Q: The target is Veg protein: MATVQTLDKIRVSLERHIGKKILLKANKGRKQIITKEGILEKVYPSVFVIKLDDESNGYPRVSYSYSDLLTSNVKLQVFRDQDKLQIS

The starting design is a 90-residue minibinder: DAFLIQEFVNMVQNSPGMDDGDIIAILRHLLQKLSTERAMEMVKRELERRLKDGDLSPQQKRHLNVALENHDKLKDEVLKEVAEEAAANQ

Folding the sequences together gives this model.
Amino acid sequence: MATVQTLDKIRVSLERHIGKKILLKANKGRKQIITKEGILEKVYPSVFVIKLDDESNGYPRVSYSYSDLLTSNVKLQVFRDQDKLQIS
Amino acid sequence: DAFLIQEFVNMVQNSPGMDDGDIIAILRHLLQKLSTERAMEMVKRELERRLKDGDLSPQQKRHLNVALENHDKLKDEVLKEVAEEAAANQ
């Protein structure tokens, strides 16, 4: 299906950036946007895991699905020198 | 709901060497997406079903048990967060 192929492309793109510092913007609902920084730690078949720089809420790791990127519920920007990678 | 639950359980069951912390983070995110207690209980039942009926390696059993052992605590935390967010909106 086209959606499955699109999710695969997102996963493959993210795999290239494991270990890199990222900026995460996530829609928390009610039009609230959460902005966090962290490291793209692991990529799994349907989700990815980010280790946050700011763990003050007791959960140093957060996970999102690739469909969250496709629907723009979460956006990632990879920080590397001059480059930005936009996934959403 | 059923698709998300199957995808989660398949991934946790079949990803060799998955870190316990990653299992917990992924489960927490799934419960947040499901948002209702009824849907969250479907996750628990699927974990229990696979542990009972599945032909699982010791590592696969360990991964599913990590998820199962943390499920009720994470469910309670997520439901509390939903209630707190509703109250803060007043």

Where do they meet?

A: The binder's helix 2 lies across the target's strands, covering Val47, Val49 and the nearby loop residue Tyr44, with help from helix 1. Around this hydrophobic patch, the target offers Tyr59, Arg61, Ser63, Ser65 and Asp68. All structures and effects here are computed predictions, with no lab measurement behind them.

Q: With the starting design as the reference, what does D22Y+I26F do?

A: The predicted effect is strongly negative. In helix 2, Asp22 hydrogen-bonds to target Tyr44 and pairs with Arg61, while Ile26 sits on the hydrophobic patch. The variant cannot be placed reliably on the target. Two aromatic rings may overcrowd this surface, though neither change can be blamed alone.

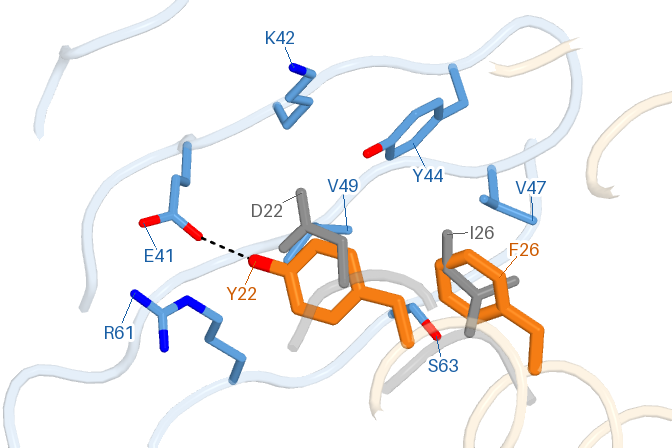
D22Y+I26F, with old side chains in gray, new ones in orange and target residues, including Tyr44, Val47, Val49 and Arg61, in blue. In every panel, a dashed line is a polar contact in that particular model; some don't hold up in repeat predictions, and the text doesn't count them.

Q: What about M11Y+K33Y?

A: A large predicted loss. Met11 in helix 1 rests on target Tyr44, Pro45 and Val47, and Lys33 in helix 2 bonds with target Ser65 and Asp68. No dependable binding mode remains. A rigid ring may fit poorly where flexible methionine sits, but the lysine's charge disappears too, so the cause is unresolved.

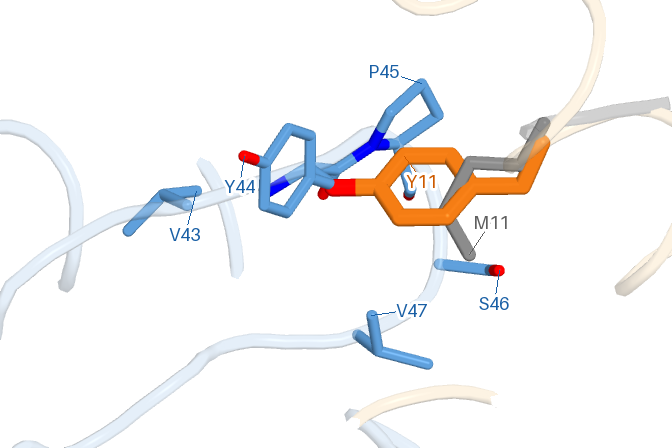
M11Y, overlaid on the reference pose, near target Tyr44, Pro45 and Val47.

Q: And K33R on its own?

A: It is predicted to be neutral. Arginine only grazes target Ser65, giving up lysine's hydrogen bond there and its salt bridge to Asp68, while binder Phe8 gains contact with target Val47. Those polar links appear dispensable. Neutral variants are not carried forward, so the reference stands.

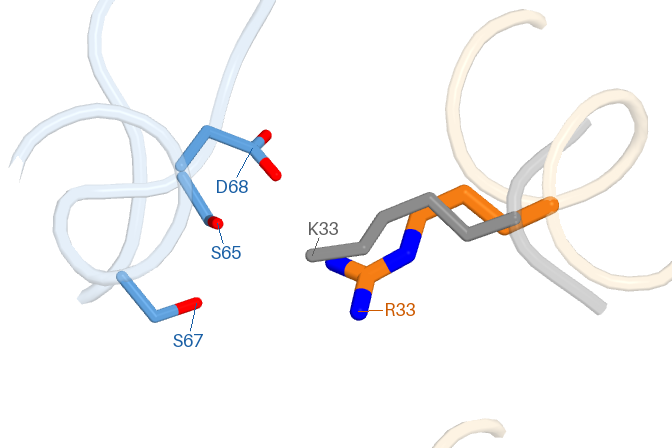
K33R beside target Ser65, Ser67 and Asp68.

Q: How does R28K fare?

A: Predicted affinity is about the same. Arg28 in helix 2 lies against target Tyr59, whereas lysine finds no lasting partner. New hydrogen bonds, from binder Glu7 to target Ser46 and from binder His29 to the backbone of target Ser65, may compensate.

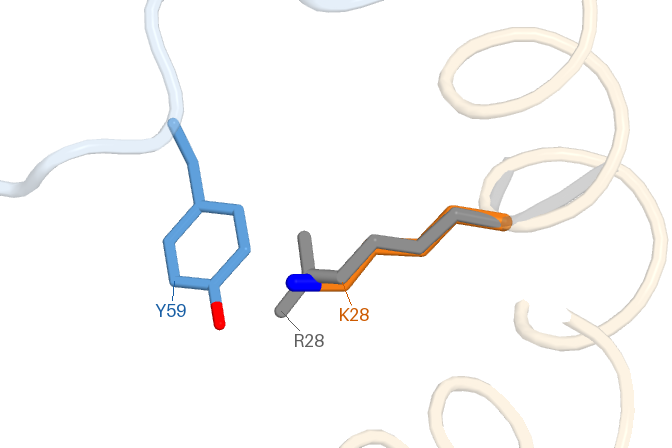
R28K with target Tyr59.

Q: What happens with K80A?

A: The predicted effect is negligible. Neither lysine nor alanine at this helix 4 position keeps contact with the target, so trimming the side chain removes no steady interaction.

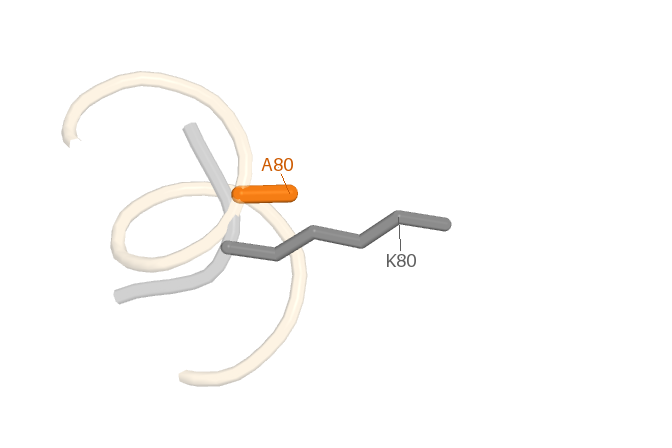
K80A, with no target residue close enough to show.

Q: And A25K?

A: It is expected to reduce affinity sharply. Ala25 in helix 2 tucks against target Arg61, and the lysine variant has no convincing docked position. A long, positive side chain probably both crowds that spot and repels the arginine.

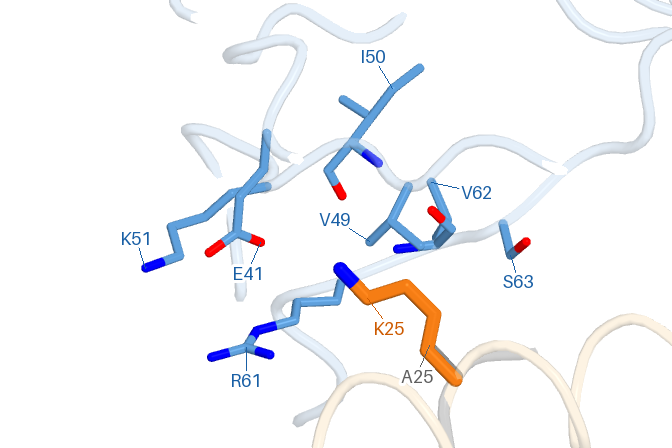
A25K, overlaid on the reference pose, among target Val49, Arg61, Val62 and Ser63.

Q: What does M18R do?

A: This change is predicted to be strongly deleterious. Met18, in the loop before helix 2, leans on target Tyr44. With arginine the binder's placement becomes uncertain, plausibly because a charge is costly to bury at the edge of the hydrophobic patch.

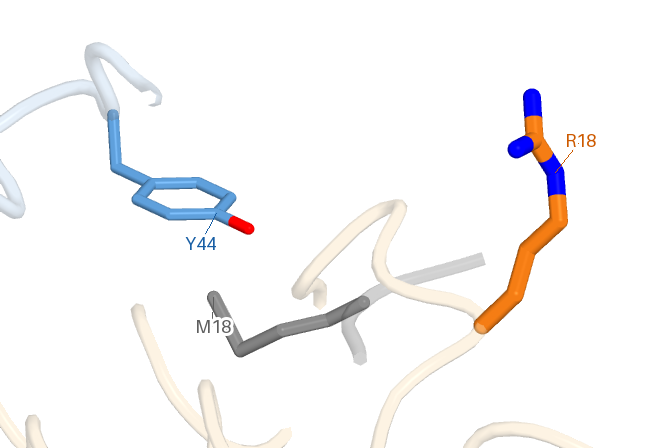
M18R, overlaid on the reference pose, next to target Tyr44.

Q: How about I26V?

A: A predicted loss. Binder Ile26 touches target Tyr44, Val47, Val49 and Ser63, and with valine the complex is no longer modelled with confidence. Valine is similarly branched and nonpolar but one carbon smaller, which suggests that this central position depends on filling the space closely.

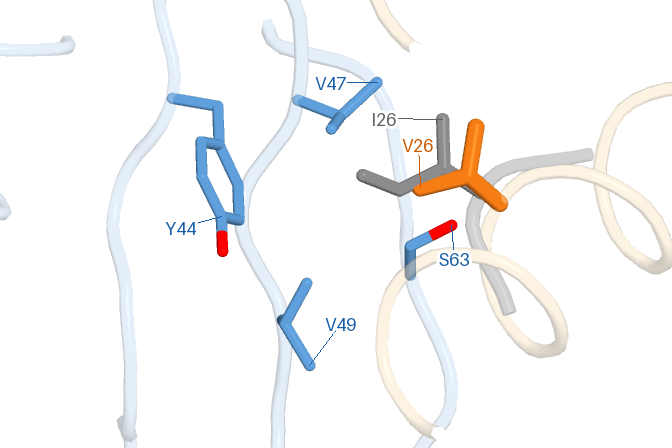
I26V against target Tyr44, Val47, Val49 and Ser63.

Q: What comes of G21L+E77V?

A: The pair is expected to enhance affinity, and it becomes the reference. In helix 2, Gly21 hardly reaches target Arg61, while leucine lies against it. In helix 4, valine replaces Glu77's hydrogen bond to target Tyr59 with nonpolar contact. Binder Glu7 and Phe8 also pick up target Ser46 and Val47, respectively. Broader packing around the central patch is a likely reason, although the two changes' shares cannot be separated.

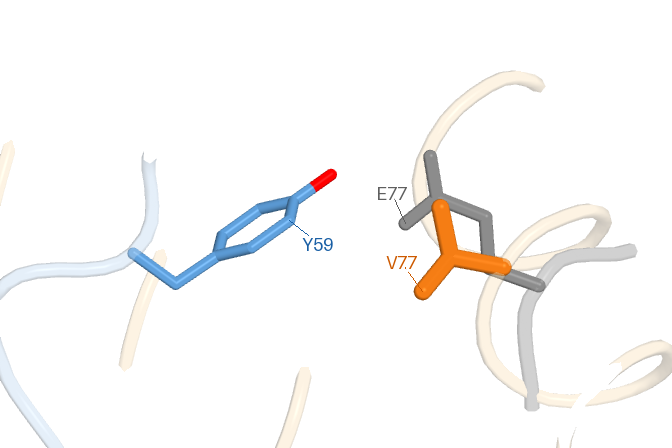
E77V beside target Tyr59.

Q: From there, what does V77I+E85R give?

A: No appreciable predicted change. Isoleucine covers target Tyr59 as valine does, while arginine, further along helix 4, forfeits Glu85's salt bridge to target Lys28. Binder His29 adds contacts with target Ser63 and Ser65, and binder Lys33 loses its bridge to Asp68. These shifts may be minor or may cancel.

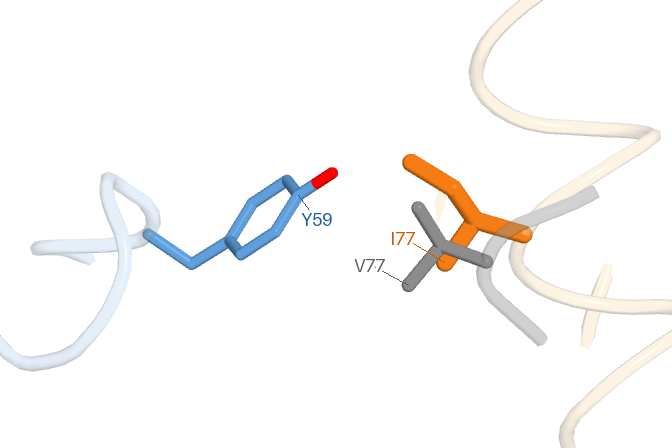
V77I with target Tyr59.

Q: And N89D?

A: The predicted effect is neutral. Near the end of helix 4, Asn89 touches and hydrogen-bonds to target Arg30. Aspartate stays in contact and forms a salt bridge instead. Pairing charges often yields little net benefit when both must shed water, which may apply here.

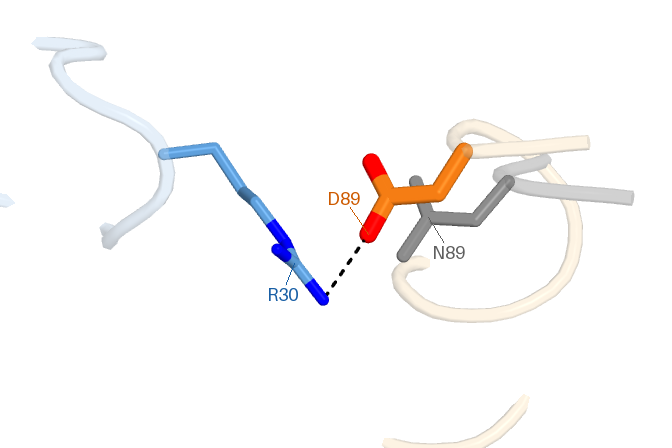
N89D facing target Arg30.

Q: What about S15F?

A: Affinity is expected to stay level. Ser15, in the loop after helix 1, contacts target Tyr44, and phenylalanine extends that reach to Lys42 and Pro45. There seems to be room for a ring, but the extra contact brings no evident reward, and serine stays.

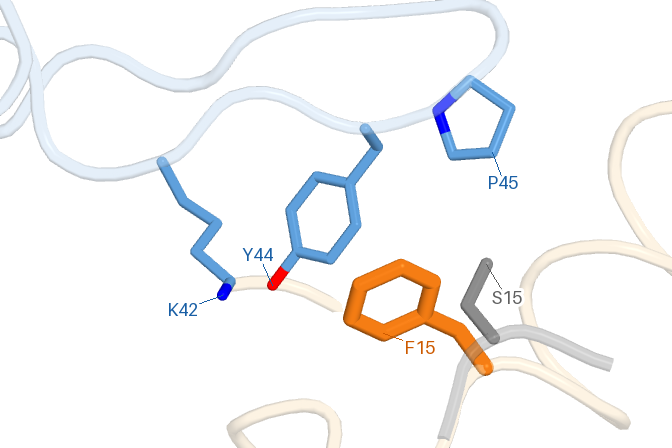
S15F near target Lys42, Tyr44 and Pro45.

Q: How does H29Y turn out?

A: A predicted gain, making this variant the reference. His29 in helix 2 touches target Ser63 and Tyr64 and hydrogen-bonds to Asp68 and the Ser63 backbone. Tyrosine keeps all but that backbone bond, spreads onto target Val47 and Ser65, and bonds to both the side chain and backbone of Ser65. Its larger ring and hydroxyl appear to suit a spot where hydrophobic surface meets polar groups.

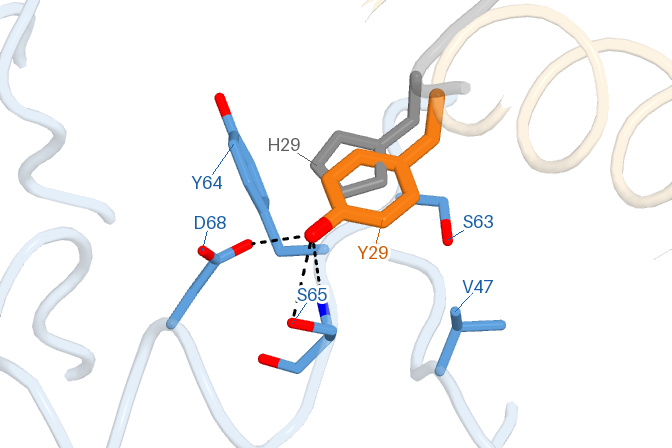
H29Y with target Val47, Ser63, Tyr64, Ser65 and Asp68.

Q: With Tyr29 in place, what does G54P do?

A: It is predicted to make little difference. Neither residue in this binder loop engages the target, and the loop apparently tolerates proline's more restricted backbone.

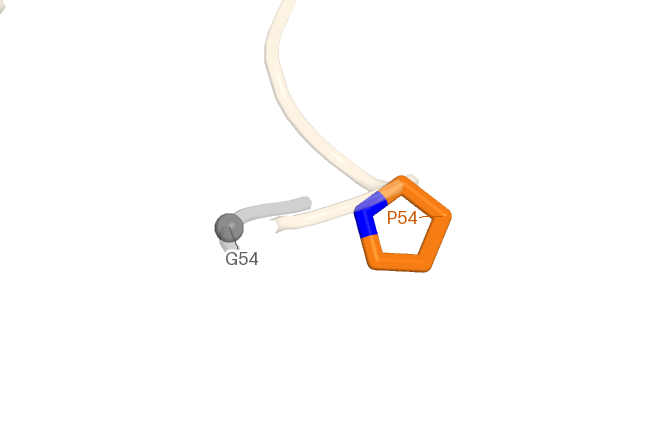
G54P, with the old binder overlaid on the new pose and no target residue nearby.

Q: And S15P?

A: Here the predicted effect is negative. Proline only brushes target Tyr44, where serine rests against it. Binder Glu7 also loses its hydrogen bond to target Ser46, and binder Met11 its contact with target Pro45. Since phenylalanine is tolerated here, size is an unlikely cause. Proline's backbone constraint may instead shift the neighbouring helix 1.

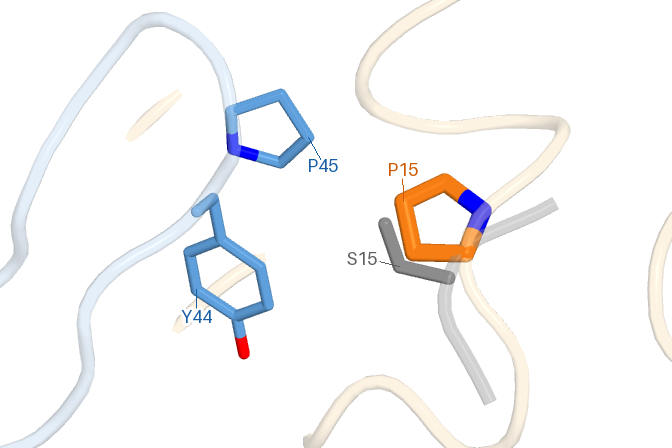
S15P beside target Tyr44 and Pro45.

Q: What is the effect of F3H?

A: Neither a gain nor a loss is predicted. This position, early in helix 1, has no persistent target contact with either ring, so the added polarity seems immaterial to the interface.

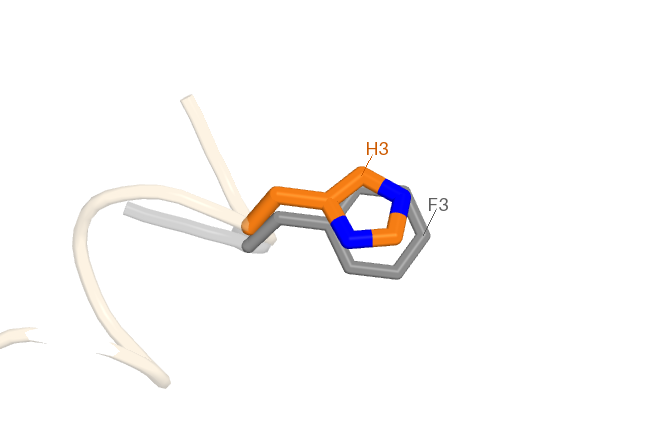
F3H, with no target residue in range.

Q: How about D1P?

A: It is predicted to be beneficial, and the reference now includes it. Neither aspartate nor proline at the binder's N-terminus makes steady contact with the target, so the contacts do not explain this result.

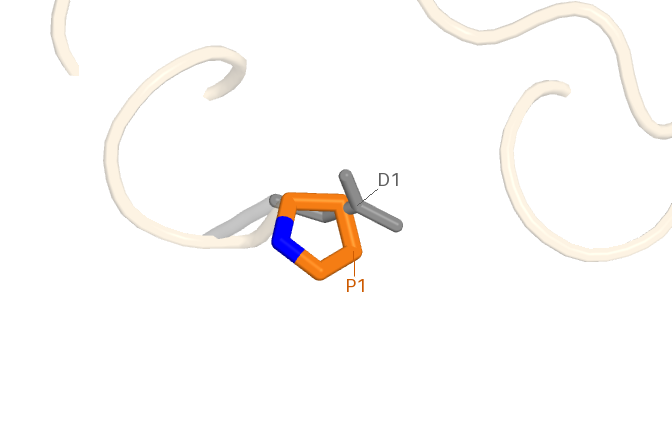
D1P, with no target residue near enough to draw.

Q: What does D22I do?

A: Expected affinity is essentially unchanged. Isoleucine keeps Asp22's contact with target Tyr44 and Val49, but loses the hydrogen bond to Tyr44 and the salt bridge to Arg61. It also removes a negative charge close to target Glu41, which may offset those losses. Elsewhere, binder Glu7 settles against target Ser46 and binder Lys33 parts from target Asp68. The reference keeps aspartate.

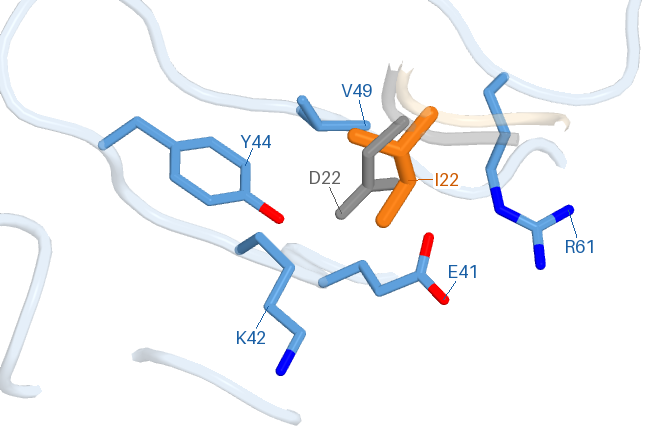
D22I among target Glu41, Tyr44, Val49 and Arg61.

Q: And E7Q?

A: This variant is predicted to be neutral. Glutamate and glutamine both hydrogen-bond from helix 1 to target Ser46, so that contact does not seem to need a charge.

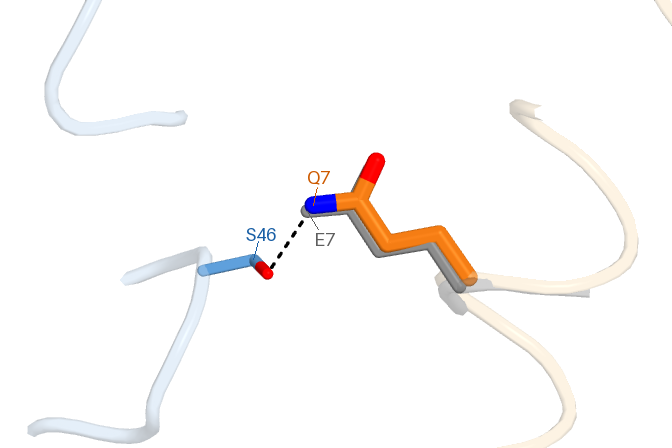
E7Q with target Ser46.

Q: Which design is best overall?

A: The one carrying D1P+G21L+H29Y+E77V, with a confidently modelled interface and a large predicted gain over the start: PAFLIQEFVNMVQNSPGMDDLDIIAILRYLLQKLSTERAMEMVKRELERRLKDGDLSPQQKRHLNVALENHDKLKDVVLKEVAEEAAANQ

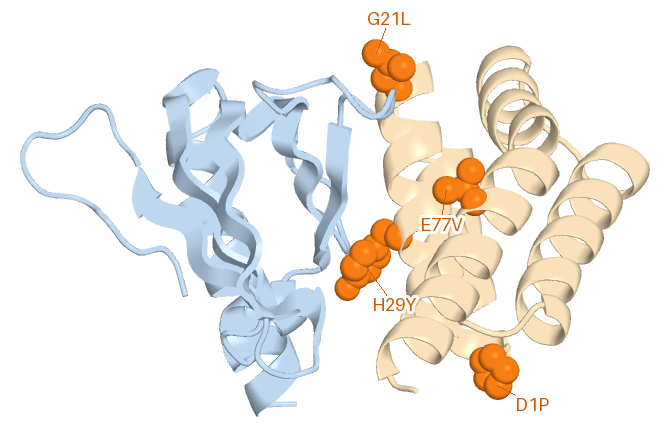
The whole final complex, with the target in pale blue, the binder in pale orange and side chains that differ from the start as orange spheres.

Q: What does this target want from a binder?

A: The predictions favor closely fitted nonpolar side chains over target Tyr44, Val47 and Val49, supplied by binder Met11, Met18 and Ile26, with a small Ala25 against target Arg61. Beside that core, they favor tyrosine at binder position 29, which combines ring packing with hydrogen bonds to target Ser65 and Asp68. Hydrophobic residues at binder positions 21 and 77, facing target Arg61 and Tyr59, are favored as a pair. Binder Pro1 is preferred too, for no visible interface reason.

They disfavor a long positive side chain at binder position 18 or 25, shortening Ile26 to valine, proline at 15, and the paired aromatic changes at 22 and 26 or at 11 and 33. Individual salt bridges come and go with little predicted effect, so fit around the hydrophobic patch appears to matter more than charge pairing.